Designing a minibinder against a RelE/ParE family toxin

The target is a type II toxin-antitoxin system RelE/ParE family toxin from Bacteroidota.

Target sequence: MKSGFNIIWSDEAKNNLLCIIDYFETNWNEKGLRNFFEKFEKTLQLISQNPQIFRLTNKRKNVRKCVFSKQTSIYYKFENNKVYLITLFDNRQNPKRLKILKVK

Starting binder sequence: MRRRRRRFSRRARREFLRLFLALIRLMLMTDDGESPRELKRQYYQEFRNAFREFIYEAGDDLDDDSDDFKELYFLRRMMSFFYDYFFFNN

Backbone model:
């Protein structure tokens, strides 16, 4: 891990990641989970090293939004050499994901 | 020595993936007063030991360029990444 801003996880962001993991595991999508984590690692490293790189979505609260994929956005802010992960919004983890499967 | 594809089968990869996900879930759970840092550190060491034993047991059957080898080291790298970001940065 290269040096950069320390990343502080909110409880909401931790729970969001748990839900994303549950989605991939419930759907037996090991390849999707691997691709998610591989991209997630690279994205967090980029934010940690260059937290100003993504645009502000809320100037008053200094919140920035990284569009991680069509399904997932990372909301964060930074100050004092720390990045605060606020929310990992992911459509696949929402309550309707359980209408899923047929299976297997 | 061995039939690499059979020793490090899809079943073995799934079992190690399940262990990885269980450890990630443990690290993501609230640890304020119930899951102290020492428990998370010990469990991480257990993962590393299990990984080392698995590599040793499969050693002659592994090929550094194989998809099986890449998947195994991917899981080790991800565990180390999450351990650093969840345990030492908080």

None of these binders has been made or tested, so every structure and binding effect is a prediction.

Q: How does L28H/N89V compare with the starting binder, the initial reference?

A: It comes out far behind in the prediction and is dropped. Binder Leu28, in the first helix, rests against target Lys14, Leu17 and Leu18, while loop residue Asn89 only grazes the target. The variant cannot be placed reliably. Polar histidine may suit that greasy patch poorly, though the two replacements cannot be separated.

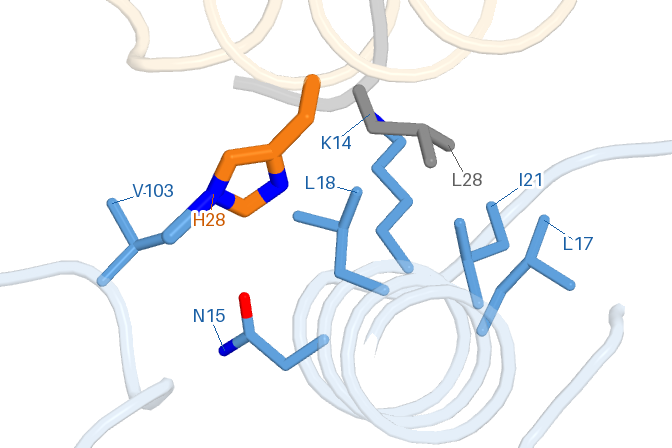
L28H near target Lys14, Leu17 and Leu18, with the old side chain gray, the new one orange and target residues blue. Throughout, dashed lines are the polar contacts of just the one model drawn; the text counts only contacts that most of the models share.

Q: What happens with L28K/F74W?

A: Predicted affinity decreases sharply, with no dependable binding arrangement. Lysine would bring a positive charge beside the target's leucines and Lys14. In the binder's third helix, Phe74 lies against target Arg34 and Glu38, where tryptophan may be too bulky. Neither replacement is kept.

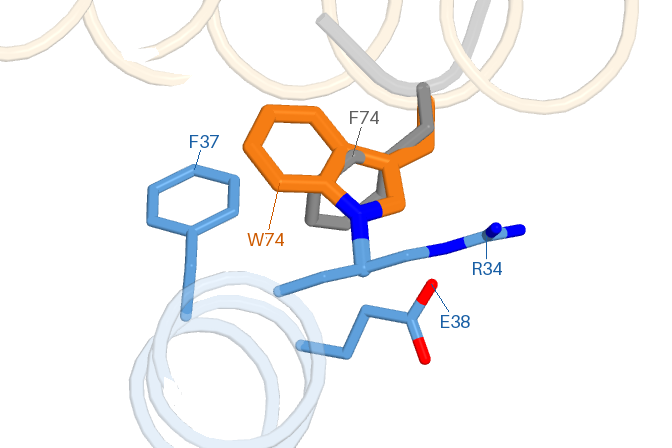
F74W with target Arg34, Phe37 and Glu38.

Q: How does L39R/Y85Q fare?

A: It scores above the reference and takes its place. Binder Tyr85 leaned on target Ile7, whereas Gln85 hydrogen-bonds to target Trp9. Binder Arg18 and Leu21 also gain contact with target Trp28, and Leu21 with target Phe37. Position 39, in the binder's second helix, makes no lasting contact either way, so the hydrogen bond is a plausible but unproven cause.

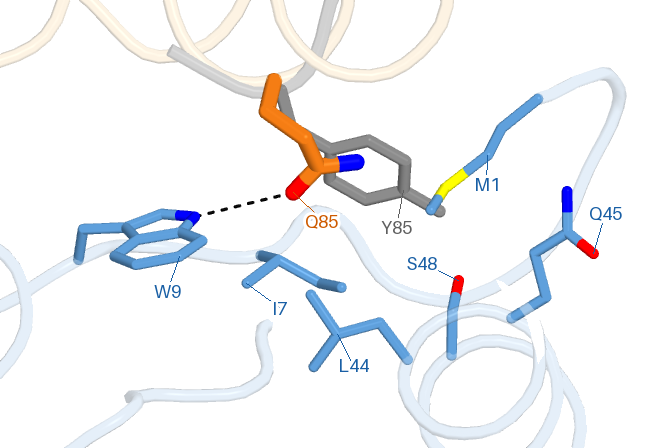
Y85Q with target Ile7, Trp9 and Leu44.

Q: What does I24L/F86L do?

A: Predicted affinity increases, and both replacements carry forward. Binder Leu24 retains isoleucine's contact with target Ile21 and also reaches target Phe37. Binder Leu86 stays against target Trp9, which binder Phe82 now touches too. Reshaping these hydrophobic side chains may let the surfaces fit more closely.

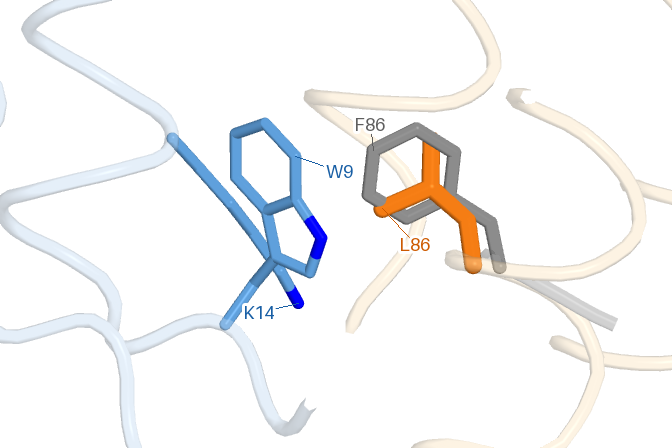
F86L with target Trp9 and Lys14.

Q: Where does L28A/F81V/F88I stand?

A: Far below the reference, which is retained. The model finds no convincing placement. Alanine removes most of binder Leu28's side chain, and valine shortens binder Phe81, which covered target Glu41 and Leu44. Lost packing is a likely explanation. Binder Phe88 had no persistent target contact to lose.

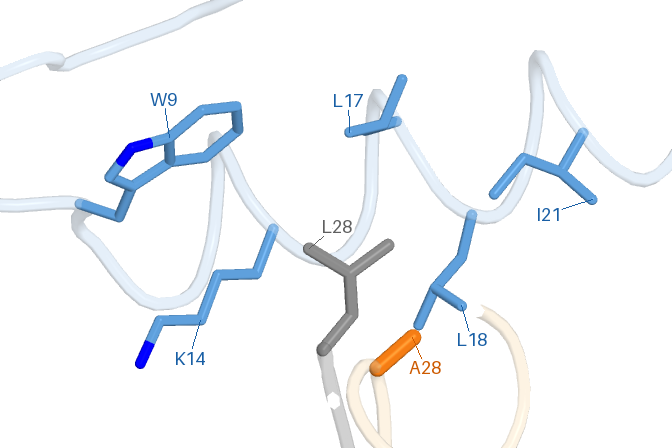
L28A laid onto the earlier design's pose, with target Lys14, Leu17 and Leu18.

Q: What follows from L17I/R25K/N89T?

A: This design comes out ahead in the prediction and becomes the reference. Like the arginine before it, binder Lys25 touches target Leu18 and pairs with Asp22, but it adds packing on target Ile21 and a salt bridge to Glu25. Lysine's greasy stem and charged tip seem suited to this mixed surface. Binder Ile17 keeps target Trp28 and Glu30 but loses Leu33, and Thr89 gives up a hydrogen bond to the backbone of target Ile7. The gain belongs to the set.

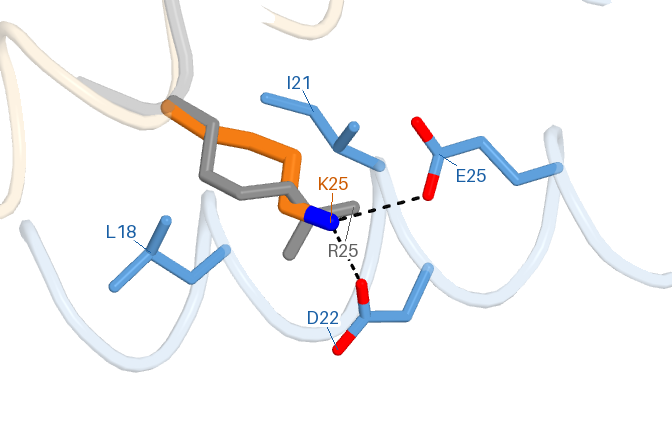
R25K with target Leu18, Ile21, Asp22 and Glu25.

Q: How does L28Y/E71I/T89S compare?

A: It scores far below the reference and is discarded, its position on the target uncertain. Tyrosine may fit badly where binder Leu28 sat, and isoleucine cannot maintain binder Glu71's salt bridge to target Arg34. Binder Thr89 was only brushing the target.

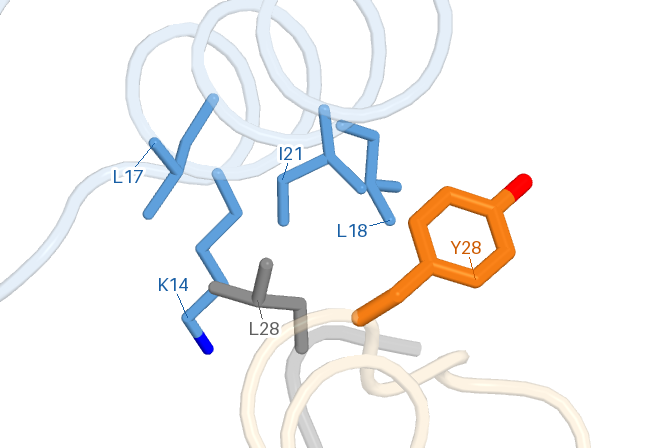
L28Y laid onto the earlier design's pose, with target Lys14, Leu17 and Leu18.

Q: What is the effect of E71K/F82Y?

A: Predicted affinity decreases steeply, no trustworthy complex emerges, and the reference stays. Binder Lys71 would face target Arg34 with a like charge. Binder Phe82 nestles among target Trp9, Leu17, Phe37 and Phe40, a hydrophobic cluster that may not accommodate tyrosine's hydroxyl. Either could be responsible.

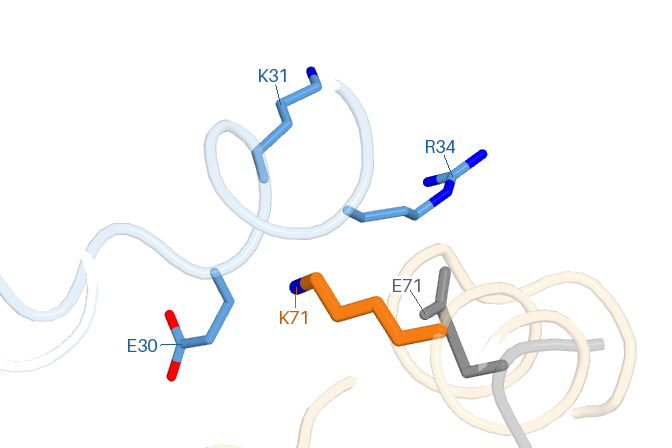
E71K with target Glu30, Lys31 and Arg34.

Q: And F74K/F82E?

A: The design falls far behind in the prediction and is set aside. It has no reliable placement. Binder Phe74 was packing against target Arg34, Phe37 and Glu38, and Phe82 against the cluster around target Trp9. Swapping both rings for charged groups probably costs packing, and burying glutamate among hydrophobic residues is generally unfavorable.

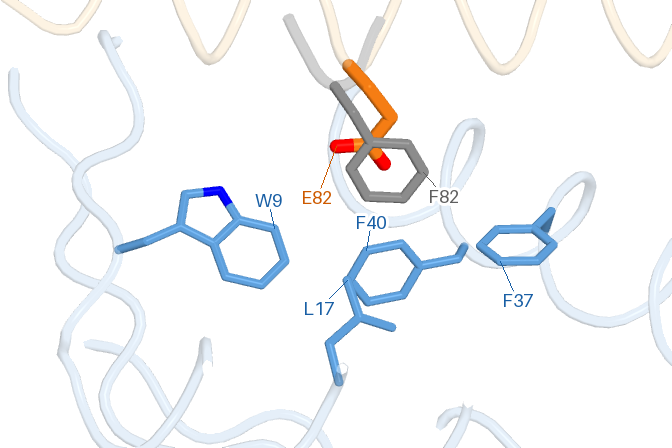
F82E laid onto the earlier design's pose, with target Trp9, Leu17, Phe37 and Phe40.

Q: What comes of L21Q/F74H/L86F?

A: It scores well below the reference, with no clear binding mode, and is not kept. Binder Leu21 touches target Ile21, Trp28, Leu33 and Phe37, oily surroundings that probably disfavor glutamine. Histidine makes binder position 74 smaller and more polar. Phe86 restores a residue that earlier references held against target Trp9, making it a weaker suspect.

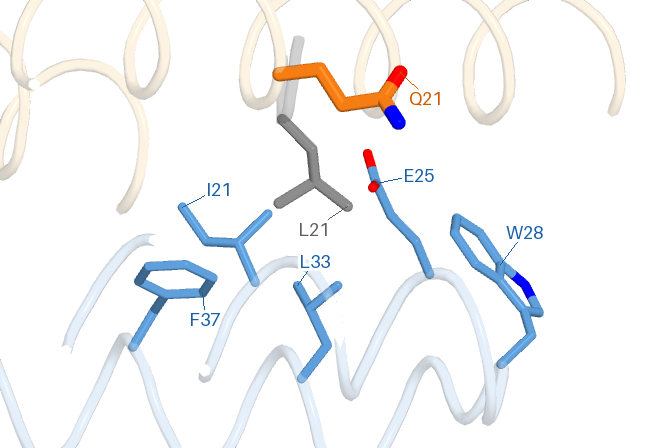
L21Q laid onto the earlier design's pose, with target Ile21, Trp28, Leu33 and Phe37.

Q: How does R13Y/K25M/F82I perform?

A: There is a large decrease in predicted affinity, so the reference stands. The variant's placement is unresolved, but it removes the charges linking binder Arg13 to target Glu30 and binder Lys25 to target Asp22 and Glu25. Isoleucine keeps binder position 82 hydrophobic, yet may fill the space less well than a ring.

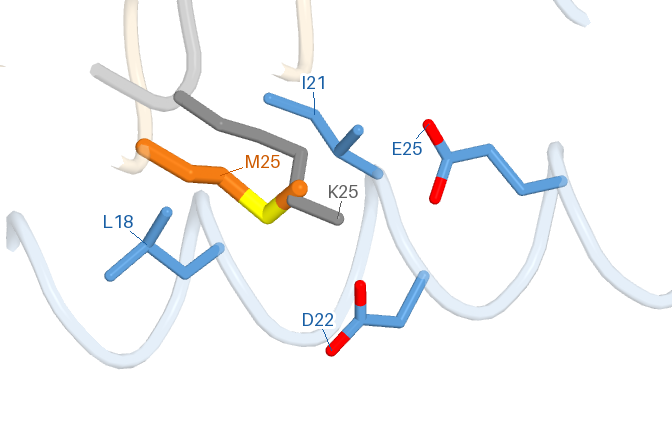
K25M laid onto the earlier design's pose, with target Leu18, Ile21, Asp22 and Glu25.

Q: What does P36G/L75Y/M78Q bring?

A: Predicted affinity increases, making this the reference. Binder Gln78 preserves methionine's packing on target Phe37 and Glu41, and its amide adds a hydrogen bond to Glu41, which may explain the gain. Binder Tyr75 just skims target Glu30, Leu33 and Arg34, while position 36 has no stable contact. Binder Asp32 also takes over from Asp31 in pairing with target Lys14, and Asp31 no longer sits near the like charge of target Asp11.

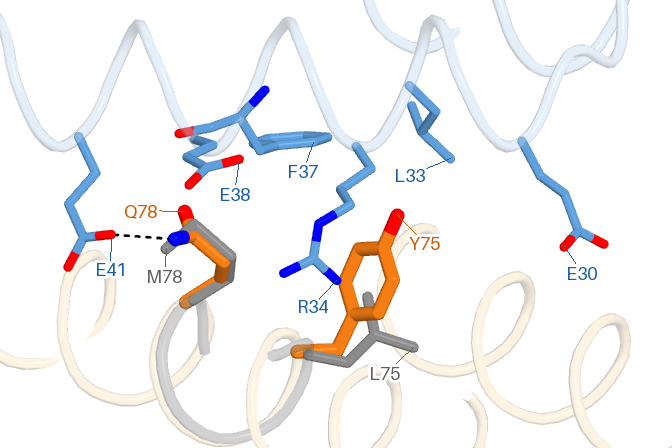
M78Q and L75Y with target Leu33, Arg34, Phe37 and Glu41.

Q: Where does R4P/A22S/E71L land?

A: About level with the reference in the prediction, so it is not adopted. Binder positions 4 and 22 make no sustained target contact. Leu71 loses the salt bridge to target Arg34, while binder Arg77 gains packing on target Glu41. That bridge appears dispensable here, which points toward the accompanying replacements in designs 7 and 8, although charge reversal could still hurt.

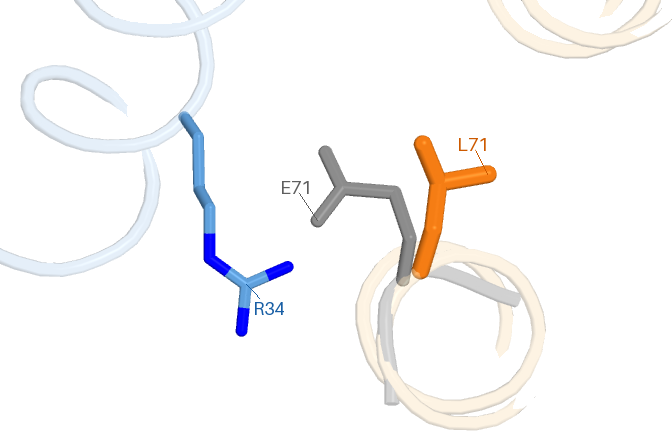
E71L with target Arg34.

Q: What about M29R/S66T?

A: Predicted affinity is essentially unchanged, as is the reference. Binder Arg29 lies against target Leu18 just as methionine did, presumably using its hydrocarbon stem. Position 66, in a binder loop, does not engage the target consistently with either residue.

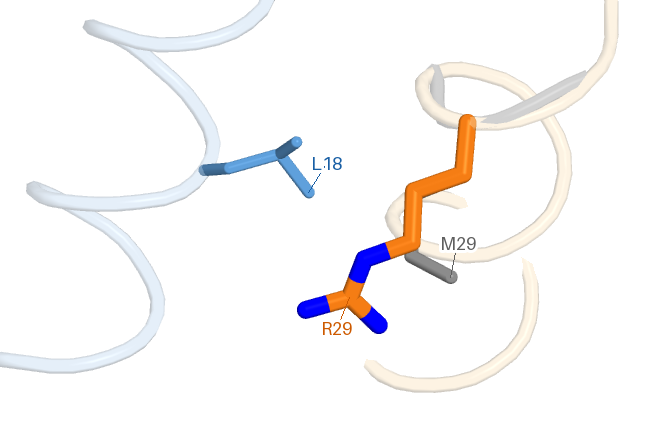
M29R with target Leu18.

Q: How does R18Q/Y56R compare?

A: It scores about the same and is not carried forward. Binder Gln18 maintains arginine's packing on target Trp28, suggesting that this contact needs no positive charge. Binder position 56, in the second helix, forms no regular target contact before or after.

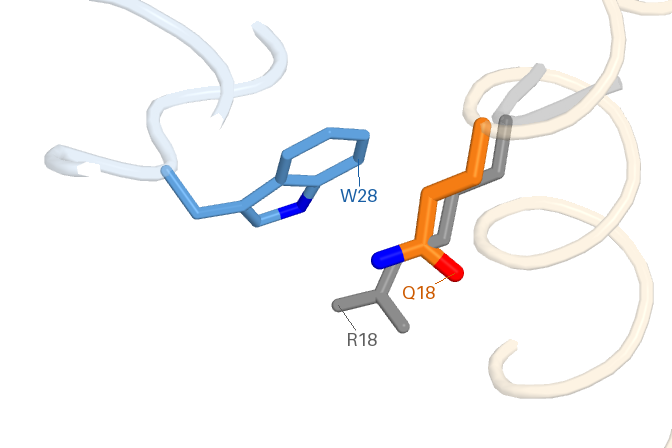
R18Q with target Trp28.

Q: What results from R18A/K25F/L28V?

A: It comes out far behind in the prediction, cannot be positioned with confidence, and is dropped. Binder Ala18 offers little to target Trp28, Phe25 cannot form salt bridges with target Asp22 and Glu25, and Val28 has less reach toward the target's leucines than Leu28. All three may contribute.

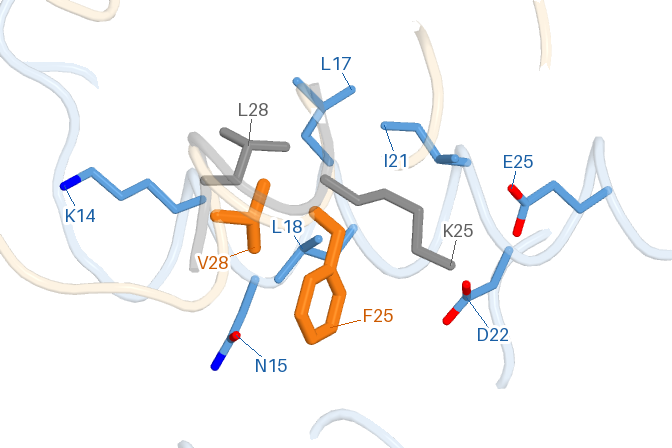
K25F and L28V laid onto the earlier design's pose, with target Leu17, Leu18, Asp22 and Glu25.

The best binder overall is design 12, which combines L39R/Y85Q, I24L/F86L, L17I/R25K/N89T and P36G/L75Y/M78Q. It comes out far ahead of the start in the prediction, with a confidently modelled interface.

Final binder sequence: MRRRRRRFSRRARREFIRLFLALLKLMLMTDDGESGRERKRQYYQEFRNAFREFIYEAGDDLDDDSDDFKELYFYRRQMSFFYDQLFFTN

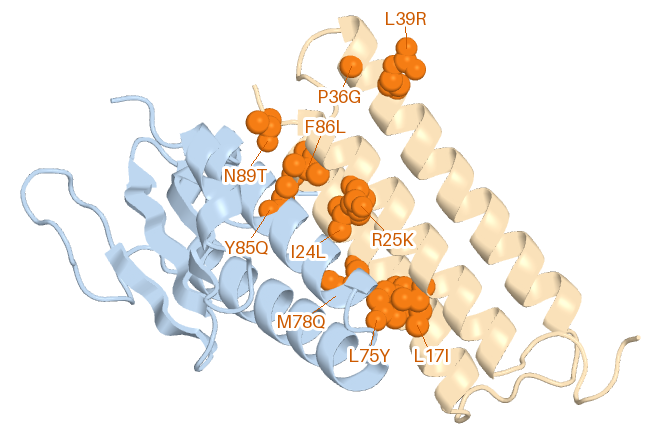
The final complex, with the target pale blue, the binder pale orange and side chains that differ from the start as orange spheres.

The predictions favor a hydrophobic interface carried by the binder's first and third helices. Binder Leu21 and Leu24 cover target Ile21 and Phe37, Leu28 meets target Leu17 and Leu18, Phe74 lies beside target Arg34 and Phe37, and Phe82 and Leu86 meet target Trp9. Around these, the favored partners are polar side chains of some length: binder Lys25 for target Asp22 and Glu25, Gln78 for target Glu41, and Gln85 for target Trp9. Binder positions 18, 29 and 71 tolerate at least some change.

The predictions argue against altering binder Leu28, Phe74 or Phe82, making Leu21 polar, or removing the positive charge at position 25. Every design that does so falls far behind, even with hydrophobic substitutes, so shape appears to matter along with chemistry. Since each of those designs carries several replacements, these cautions are inferences, firmest for Leu28, where the pattern recurs most often.